The target is a bacterial AraC family transcriptional regulator, possibly a single domain of it.

Target sequence: MSAELLIAERFALDDLSFVEMVVWQLEAPVAGCEHALKYRLAYVIEGRCVVRYDNEAGKGDHRHIGGREMQYTFRSLDALQIDFWSDVSEREARK

Starting nanobody binder, numbered sequentially along the chain: DVQLVESGGGLVQPGGSLRLSCAASESDKHQILDAWYRQGPGEQRELVAVIFSNGSPAYADSVKGRFTISRDNAKNMVYLLMSNLRPEDTAVYYCNREGGRPWGQGTQVTVSS

Computed backbone of the complex, before any changes:
Amino acid sequence: MSAELLIAERFALDDLSFVEMVVWQLEAPVAGCEHALKYRLAYVIEGRCVVRYDNEAGKGDHRHIGGREMQYTFRSLDALQIDFWSDVSEREARK
Amino acid sequence: DVQLVESGGGLVQPGGSLRLSCAASESDKHQILDAWYRQGPGEQRELVAVIFSNGSPAYADSVKGRFTISRDNAKNMVYLLMSNLRPEDTAVYYCNREGGRPWGQGTQVTVSS
């Protein structure tokens, strides 16, 4: 089964924090989802993942803020990116 | 310190267009993204568009297909071209970067018949 890499970016915000964004287009729906975009978006501070959006664990689309896991309603790749960066921006403002 | 100043707002009729500008006081070669936010009356400030350092943009559902974000690195400028404006686009528009900078005064966009 083939997959196409759509996004693979890593951005250093400063010496202690970074963002990683990986998105794949699959030929079939992701396990637990109604769509075929497999993704992992992570905001990491000092080795600790503070914000994470992913659907790789077979549990559908999920959002992690700190230690809390919540379901995420996927709408589009654009919406995913906006939602993720909204959370990152909010957490950056609280540093 | 880099300061960001918004301009280009105004009063337009529904269906009209405006181009907003964001001027940075100096270059920042390590920027990750530039962003436009807006805040309507009684609303929380919301992210509407981003453009990443690699030039790739992303848009909120409410503006996708109508707004275009762009950047001119040589002039330290970021733009938001707004087309087919609707009354619900009425807001103060702000530019920012990774979200850690002080907010500017913003620029008012009012869409009214």

All structures here are computed, and the effect of each change is inferred from those predictions rather than measured.

## Variant 1

Problem: Do Phe52Ile and Ala58Gly, both in the binder's CDR2, improve predicted binding?

Solution: No, it is far worse. In the starting design, our baseline, Phe52 rests against target Met21 and Trp85, and Ala58 against target Asp78, Gln81 and Ile82. Both changes remove nonpolar surface, which may matter, but the variant cannot be placed reliably.

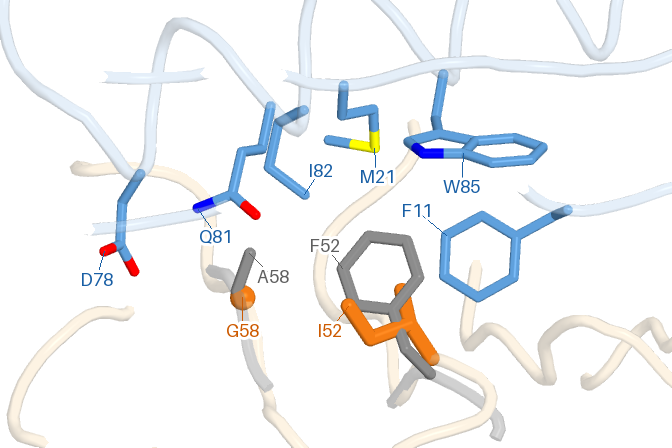
Phe52Ile and Ala58Gly are overlaid on the baseline pose near target Met21, Ile82 and Trp85, with old side chains gray, new ones orange and target residues blue. Dashes in these pictures mark polar contacts in a single prediction; the text follows the consensus of the predictions, so the two can differ.

## Variant 2

Problem: Is the CDR2 variant with Asn54Leu and Tyr59Trp a stronger binder in the model?

Solution: No, it is much weaker. Leucine cannot reproduce Asn54's hydrogen bond to target Glu9. Tyr59 bonds to target Asp78 through the backbone, which tryptophan could in principle preserve. With no dependable pose, the cause stays open.

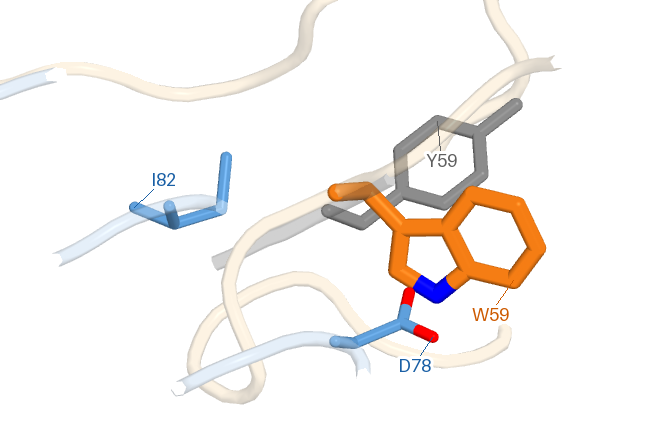
Tyr59Trp is overlaid on the baseline pose beside target Asp78 and Ile82.

## Variant 3

Problem: In what direction, if any, would Ser53Trp and Ala58Asp in CDR2 move predicted binding?

Solution: Sharply downward. Ser53 only grazes target Phe11, and tryptophan is far bulkier. Asp58 would bring a negative charge near target Asp78. Crowding and repulsion are plausible, though no trustworthy pose emerges to confirm either.

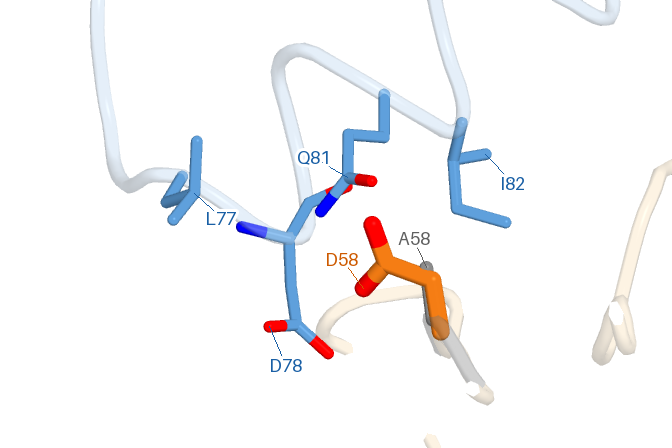
Ala58Asp is overlaid on the baseline pose near target Asp78, Gln81 and Ile82.

## Variant 4

Problem: Would Leu33Thr in CDR1, with Asn54Tyr and Ala58Thr, strengthen the modelled grip?

Solution: No, it weakens greatly. The threonines add hydroxyls where nonpolar Leu33 meets target Trp85 and Ala58 meets target Ile82, while tyrosine replaces the partner of target Glu9. The binder's placement becomes uncertain, and no single change can be blamed.

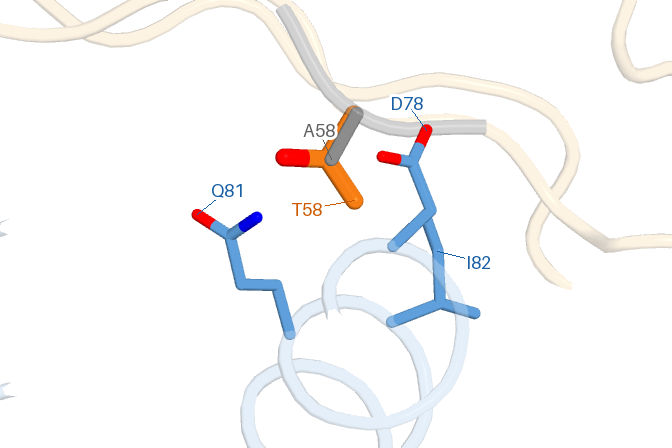
Ala58Thr is overlaid on the baseline pose near target Asp78, Gln81 and Ile82.

## Variant 5

Problem: Could Leu33Ile and Tyr59Trp cost the binder some of its predicted grip?

Solution: Yes, a great deal. Isoleucine keeps leucine's greasy character but branches closer to the backbone, which might alter the fit against target Trp85. Trp59 adds bulk near target Asp78. Again the model finds no convincing arrangement to explain the loss.

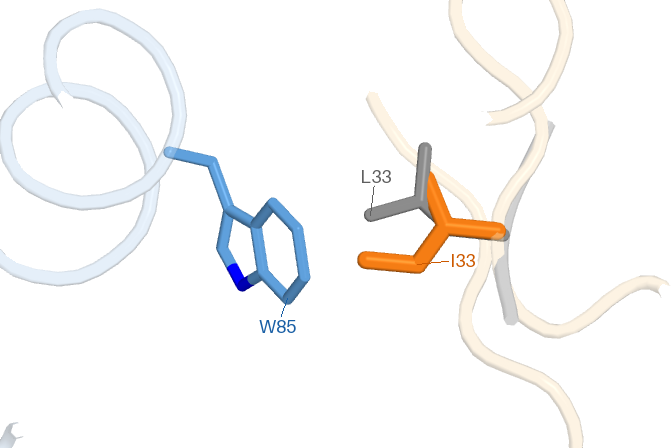
Leu33Ile is overlaid on the baseline pose beside target Trp85.

## Variant 6

Problem: Determine whether predicted binding rises after Phe52Val, Ala58Ile and Tyr59Val.

Solution: No, it falls steeply. Val52 keeps target Trp85 but trades Met21 for Phe11, and Ile58 retains alanine's partners. Val59 loses the backbone bond to target Asp78 and only brushes Ile82. In the binder, Val50 also stops packing against target Ile82, and Lys64 against target Asp78, suggesting a poorer seat on that helix.

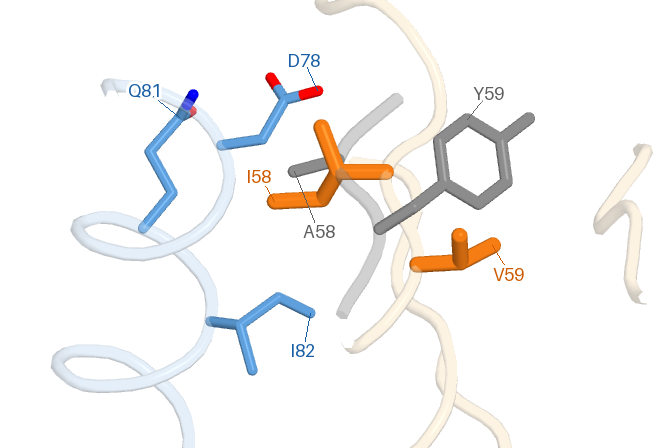
Ala58Ile and Tyr59Val are shown with target Asp78, Gln81 and Ile82.

## Variant 7

Problem: Do Phe52Ile and Tyr59Trp, joined by Gly99Met in CDR3, improve predicted binding?

Solution: No, it stays about the same. Ile52 contacts target Phe11 and Trp85, and Trp59 loses the bond to target Asp78. Where glycine made little contact, Met99 lies against target Leu13, Trp85, Val88, Ser89 and Glu92, with a backbone hydrogen bond to Ser89. This may offset losses in CDR2. The starting design remains the baseline.

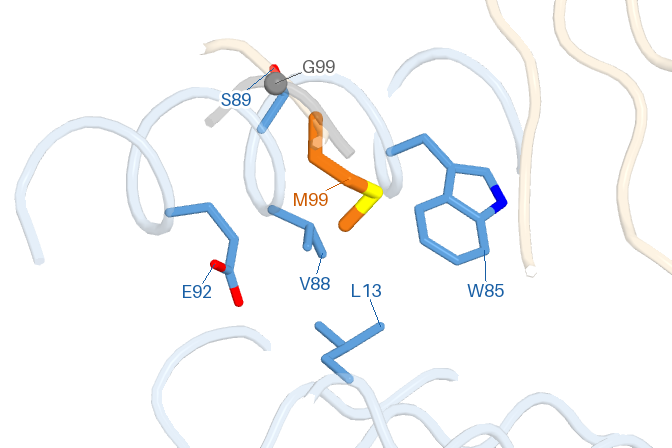
Gly99Met is shown with target Leu13, Trp85, Val88, Ser89 and Glu92.

## Variant 8

Problem: Is the variant with Ile32Tyr, Ser53Pro and Glu98Ile predicted to be a stronger binder?

Solution: Yes, stronger. In CDR3, Glu98 only skims target Leu13 and Glu92, whereas Ile98 packs against target Trp85. Pro53 settles onto target Phe11, as does the binder's Leu33, and binder Arg101 gains a hydrogen bond to the backbone of target Lys95. Tyr32, however, gives up isoleucine's packing against target Phe11 and Leu13. Better nonpolar cover of the target's aromatic rings may explain the net gain. All three changes enter the baseline.

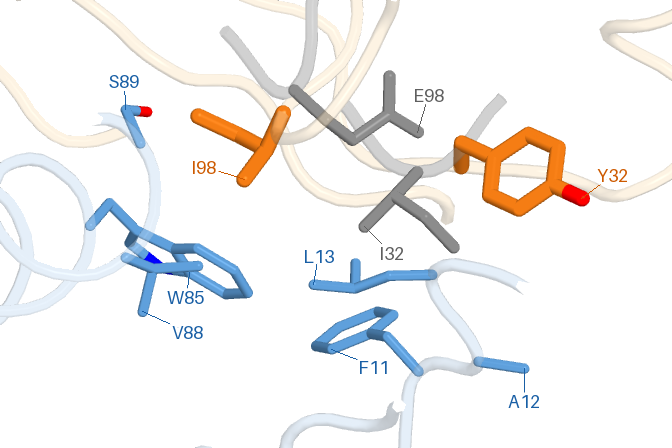
Glu98Ile and Ile32Tyr are shown near target Phe11, Leu13 and Trp85.

## Variant 9

Problem: Which way, if at all, would Val50Ala, Tyr59Lys and Gly99Ser move computed binding?

Solution: Far downward. Ala50 loses valine's light contact with target Ile82 and Trp85, and Ser99 adds little. Lys59 might seem suited to target Asp78, yet it forms no salt bridge and loses the backbone bond. Binder Lys64 also loses its salt bridge to Asp78, so weaker anchoring there is a likely contributor.

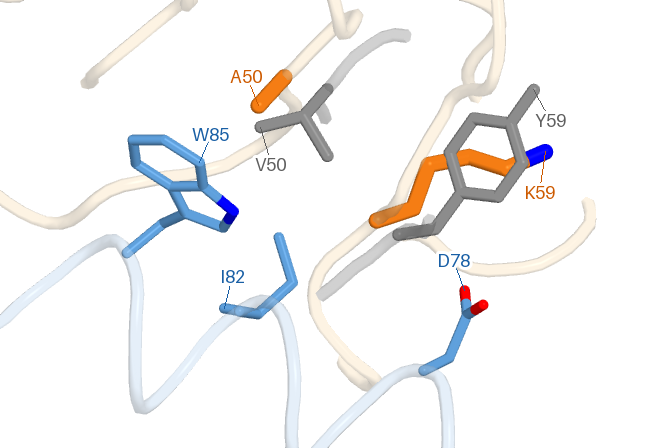
Tyr59Lys and Val50Ala are shown with target Asp78, Ile82 and Trp85.

## Variant 10

Problem: Would Leu33Phe, Ala58Trp and Arg101Tyr strengthen the predicted grip?

Solution: No, it weakens severely, and the binder shifts. Phe33 keeps target Trp85 but loses Phe11, while Trp58 moves from target Gln81 to Asp78 and Ile82. Tyr101 forfeits arginine's hydrogen bonds to the target backbone at Glu92, Ala93 and Lys95. Framework Tyr37 also loses its bond to target Ser89. The larger rings may not fit the previous pose.

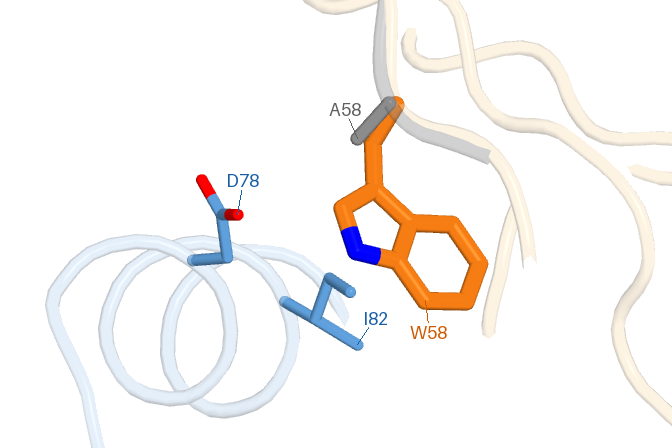
Ala58Trp is shown near target Asp78 and Ile82, with the old binder overlaid on the new pose.

## Variant 11

Problem: Could Leu33Val cost the binder some of its modelled grip?

Solution: No, the grip tightens. Val33 touches target Phe11 and Trp85 just as leucine does, and binder Arg101 actually loses its bond to target Lys95. The contacts do not explain the gain, though a compact nonpolar side chain may sit more easily against these rings. Made alone, this change earns the credit and joins the baseline.

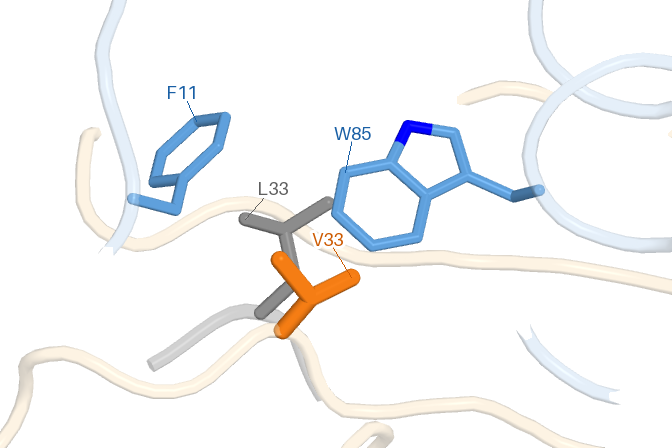
Leu33Val is shown with target Phe11 and Trp85.

## Variant 12

Problem: Determine whether computed binding rises after Phe52Asn, Asn54Glu and Tyr59Phe.

Solution: No, it stays flat. Asn52 exchanges packing against target Phe11, Met21, Gln81 and Trp85 for a hydrogen bond to Glu9. Glu54 lies against target Glu9 despite their like charges, and Phe59 preserves the backbone bond to target Asp78. Binder Val50 gains target Trp85, perhaps compensating in part for the lost ring. The baseline stands.

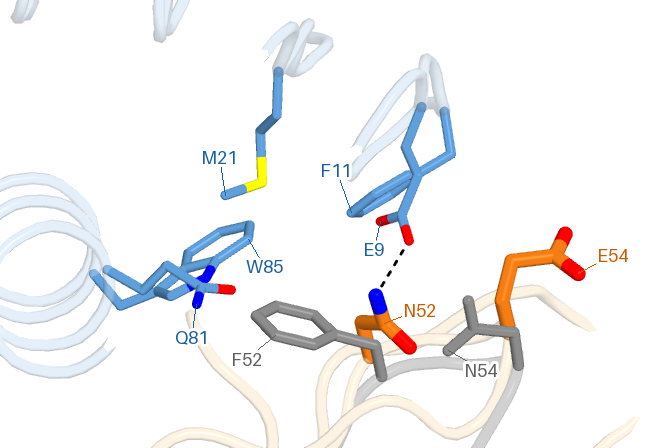
Phe52Asn and Asn54Glu are shown near target Glu9, Phe11, Met21 and Trp85.

## Variant 13

Problem: Do Phe52Tyr and Arg101Lys make the binder hold the target better in the model?

Solution: Yes, predicted binding goes up. Tyr52 keeps phenylalanine's packing and adds hydrogen bonds to target Gln81 and Trp85, while binder Val50 gains contact with Trp85. Lys101 lightly touches target Glu92 and Lys95, where arginine has no stable contact in the baseline. Tyrosine's hydroxyl is the likelier cause, although it is not tested alone. Both changes are carried forward.

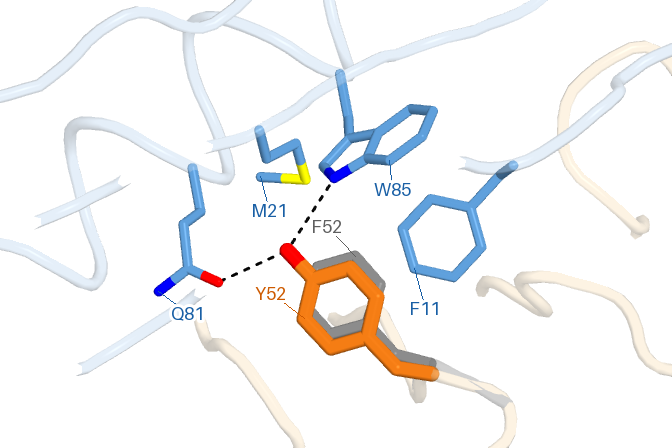
Phe52Tyr is shown with target Phe11, Met21, Gln81 and Trp85.

## Variant 14

Problem: Is the variant with Asp34Trp, Asn54Gly and Ala58Val expected to bind more strongly?

Solution: No, about as well. Position 34 in CDR1 stays clear of the target, and Gly54 drops a faint contact with target Glu9. Val58 adds target Ile82, but Tyr59 loses its bond to target Asp78. New contacts from binder Arg97 and Ile98 to target Leu13 may balance this. The baseline is unchanged.

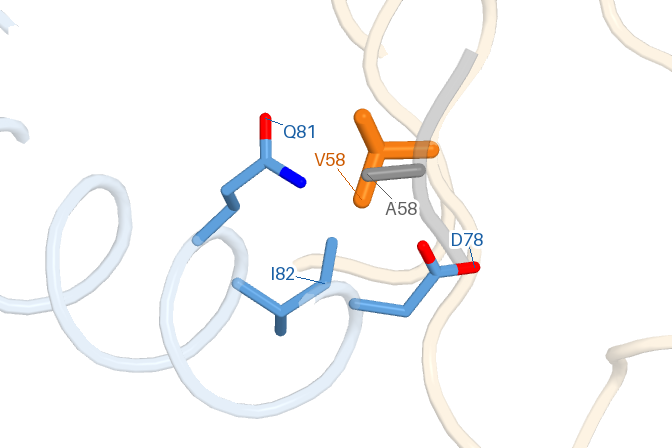
Ala58Val is shown with target Asp78, Gln81 and Ile82.

## Variant 15

Problem: In what direction, if any, would Pro53Met and Ile98Phe move predicted binding?

Solution: It stays put. Met53 loses proline's contact with target Phe11. Phe98 extends beyond target Trp85 to Leu13, Val88 and Ser89, and binder Gly99 gains a backbone bond to target Glu92. Gain and loss may cancel, and neither change is kept.

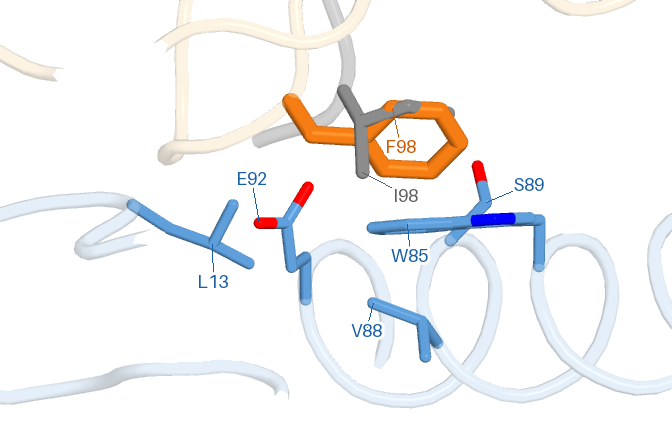
Ile98Phe is shown near target Leu13, Trp85, Val88 and Ser89.

## Variant 16

Problem: Would Val33Gln, Pro53Arg and Tyr59Asp strengthen the computed grip?

Solution: No, it weakens. Gln33 still meets target Phe11 and Trp85, but with a polar side chain, and Arg53 loses target Phe11. Asp59 keeps the backbone bond yet puts a like charge beside target Asp78. Binder Val50 also loses its packing. New CDR1 contacts from His30 and Gln31 apparently cannot make up the difference.

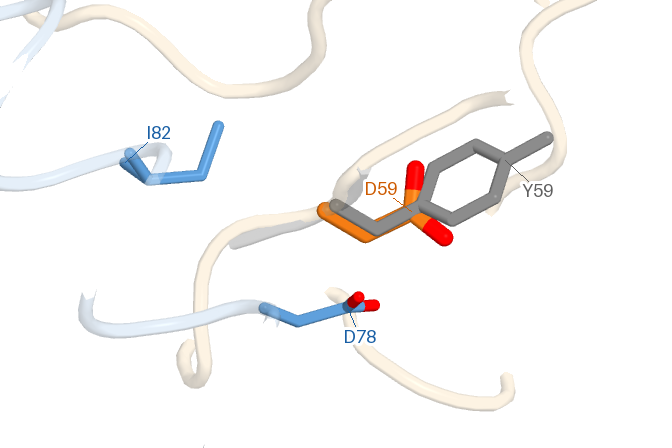
Tyr59Asp is shown with target Asp78 and Ile82.

## What the target wants

Variant 13 is the best overall, with a confidently modelled interface and far better predicted binding than the start. It carries Ile32Tyr, Leu33Val, Phe52Tyr, Ser53Pro, Glu98Ile and Arg101Lys.

Final sequence: DVQLVESGGGLVQPGGSLRLSCAASESDKHQYVDAWYRQGPGEQRELVAVIYPNGSPAYADSVKGRFTISRDNAKNMVYLLMSNLRPEDTAVYYCNRIGGKPWGQGTQVTVSS

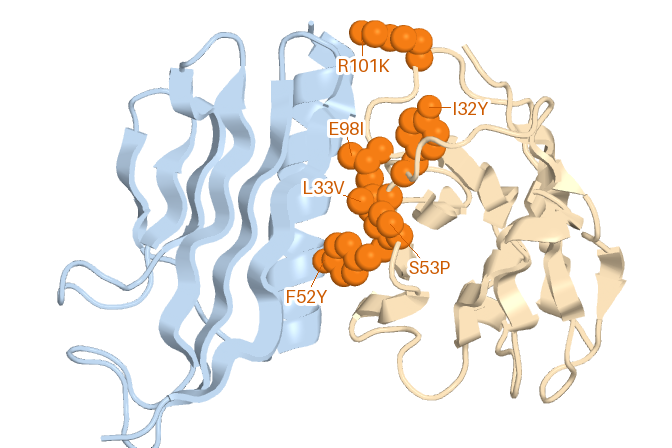
The final complex shows the target in pale blue and the binder in pale orange, with side chains that differ from the start as orange spheres.

The predictions favor nonpolar cover for target Phe11, Ile82 and Trp85, supplied by binder Val33, Leu47, Val50, Pro53 and Ile98. At binder position 33, compact valine does better than leucine. At 52 they favor tyrosine, which both packs and hydrogen-bonds to target Gln81 and Trp85, though a ring there is not indispensable. Larger nonpolar residues at 98 or 99 reach target Leu13 and Val88, but give no net gain in the combinations tried.

The favored design also keeps its polar anchors: binder Tyr37 to target Ser89, Asp61 to target Arg75, and both Lys64 and the Tyr59 backbone to target Asp78. Binder position 58 appears best kept small and nonpolar, as alanine or perhaps valine, and 59 aromatic. The predictions caution against acidic residues beside target Asp78, large rings at binder positions 33 and 58, and polar side chains at 33, although all of these appear only alongside other changes.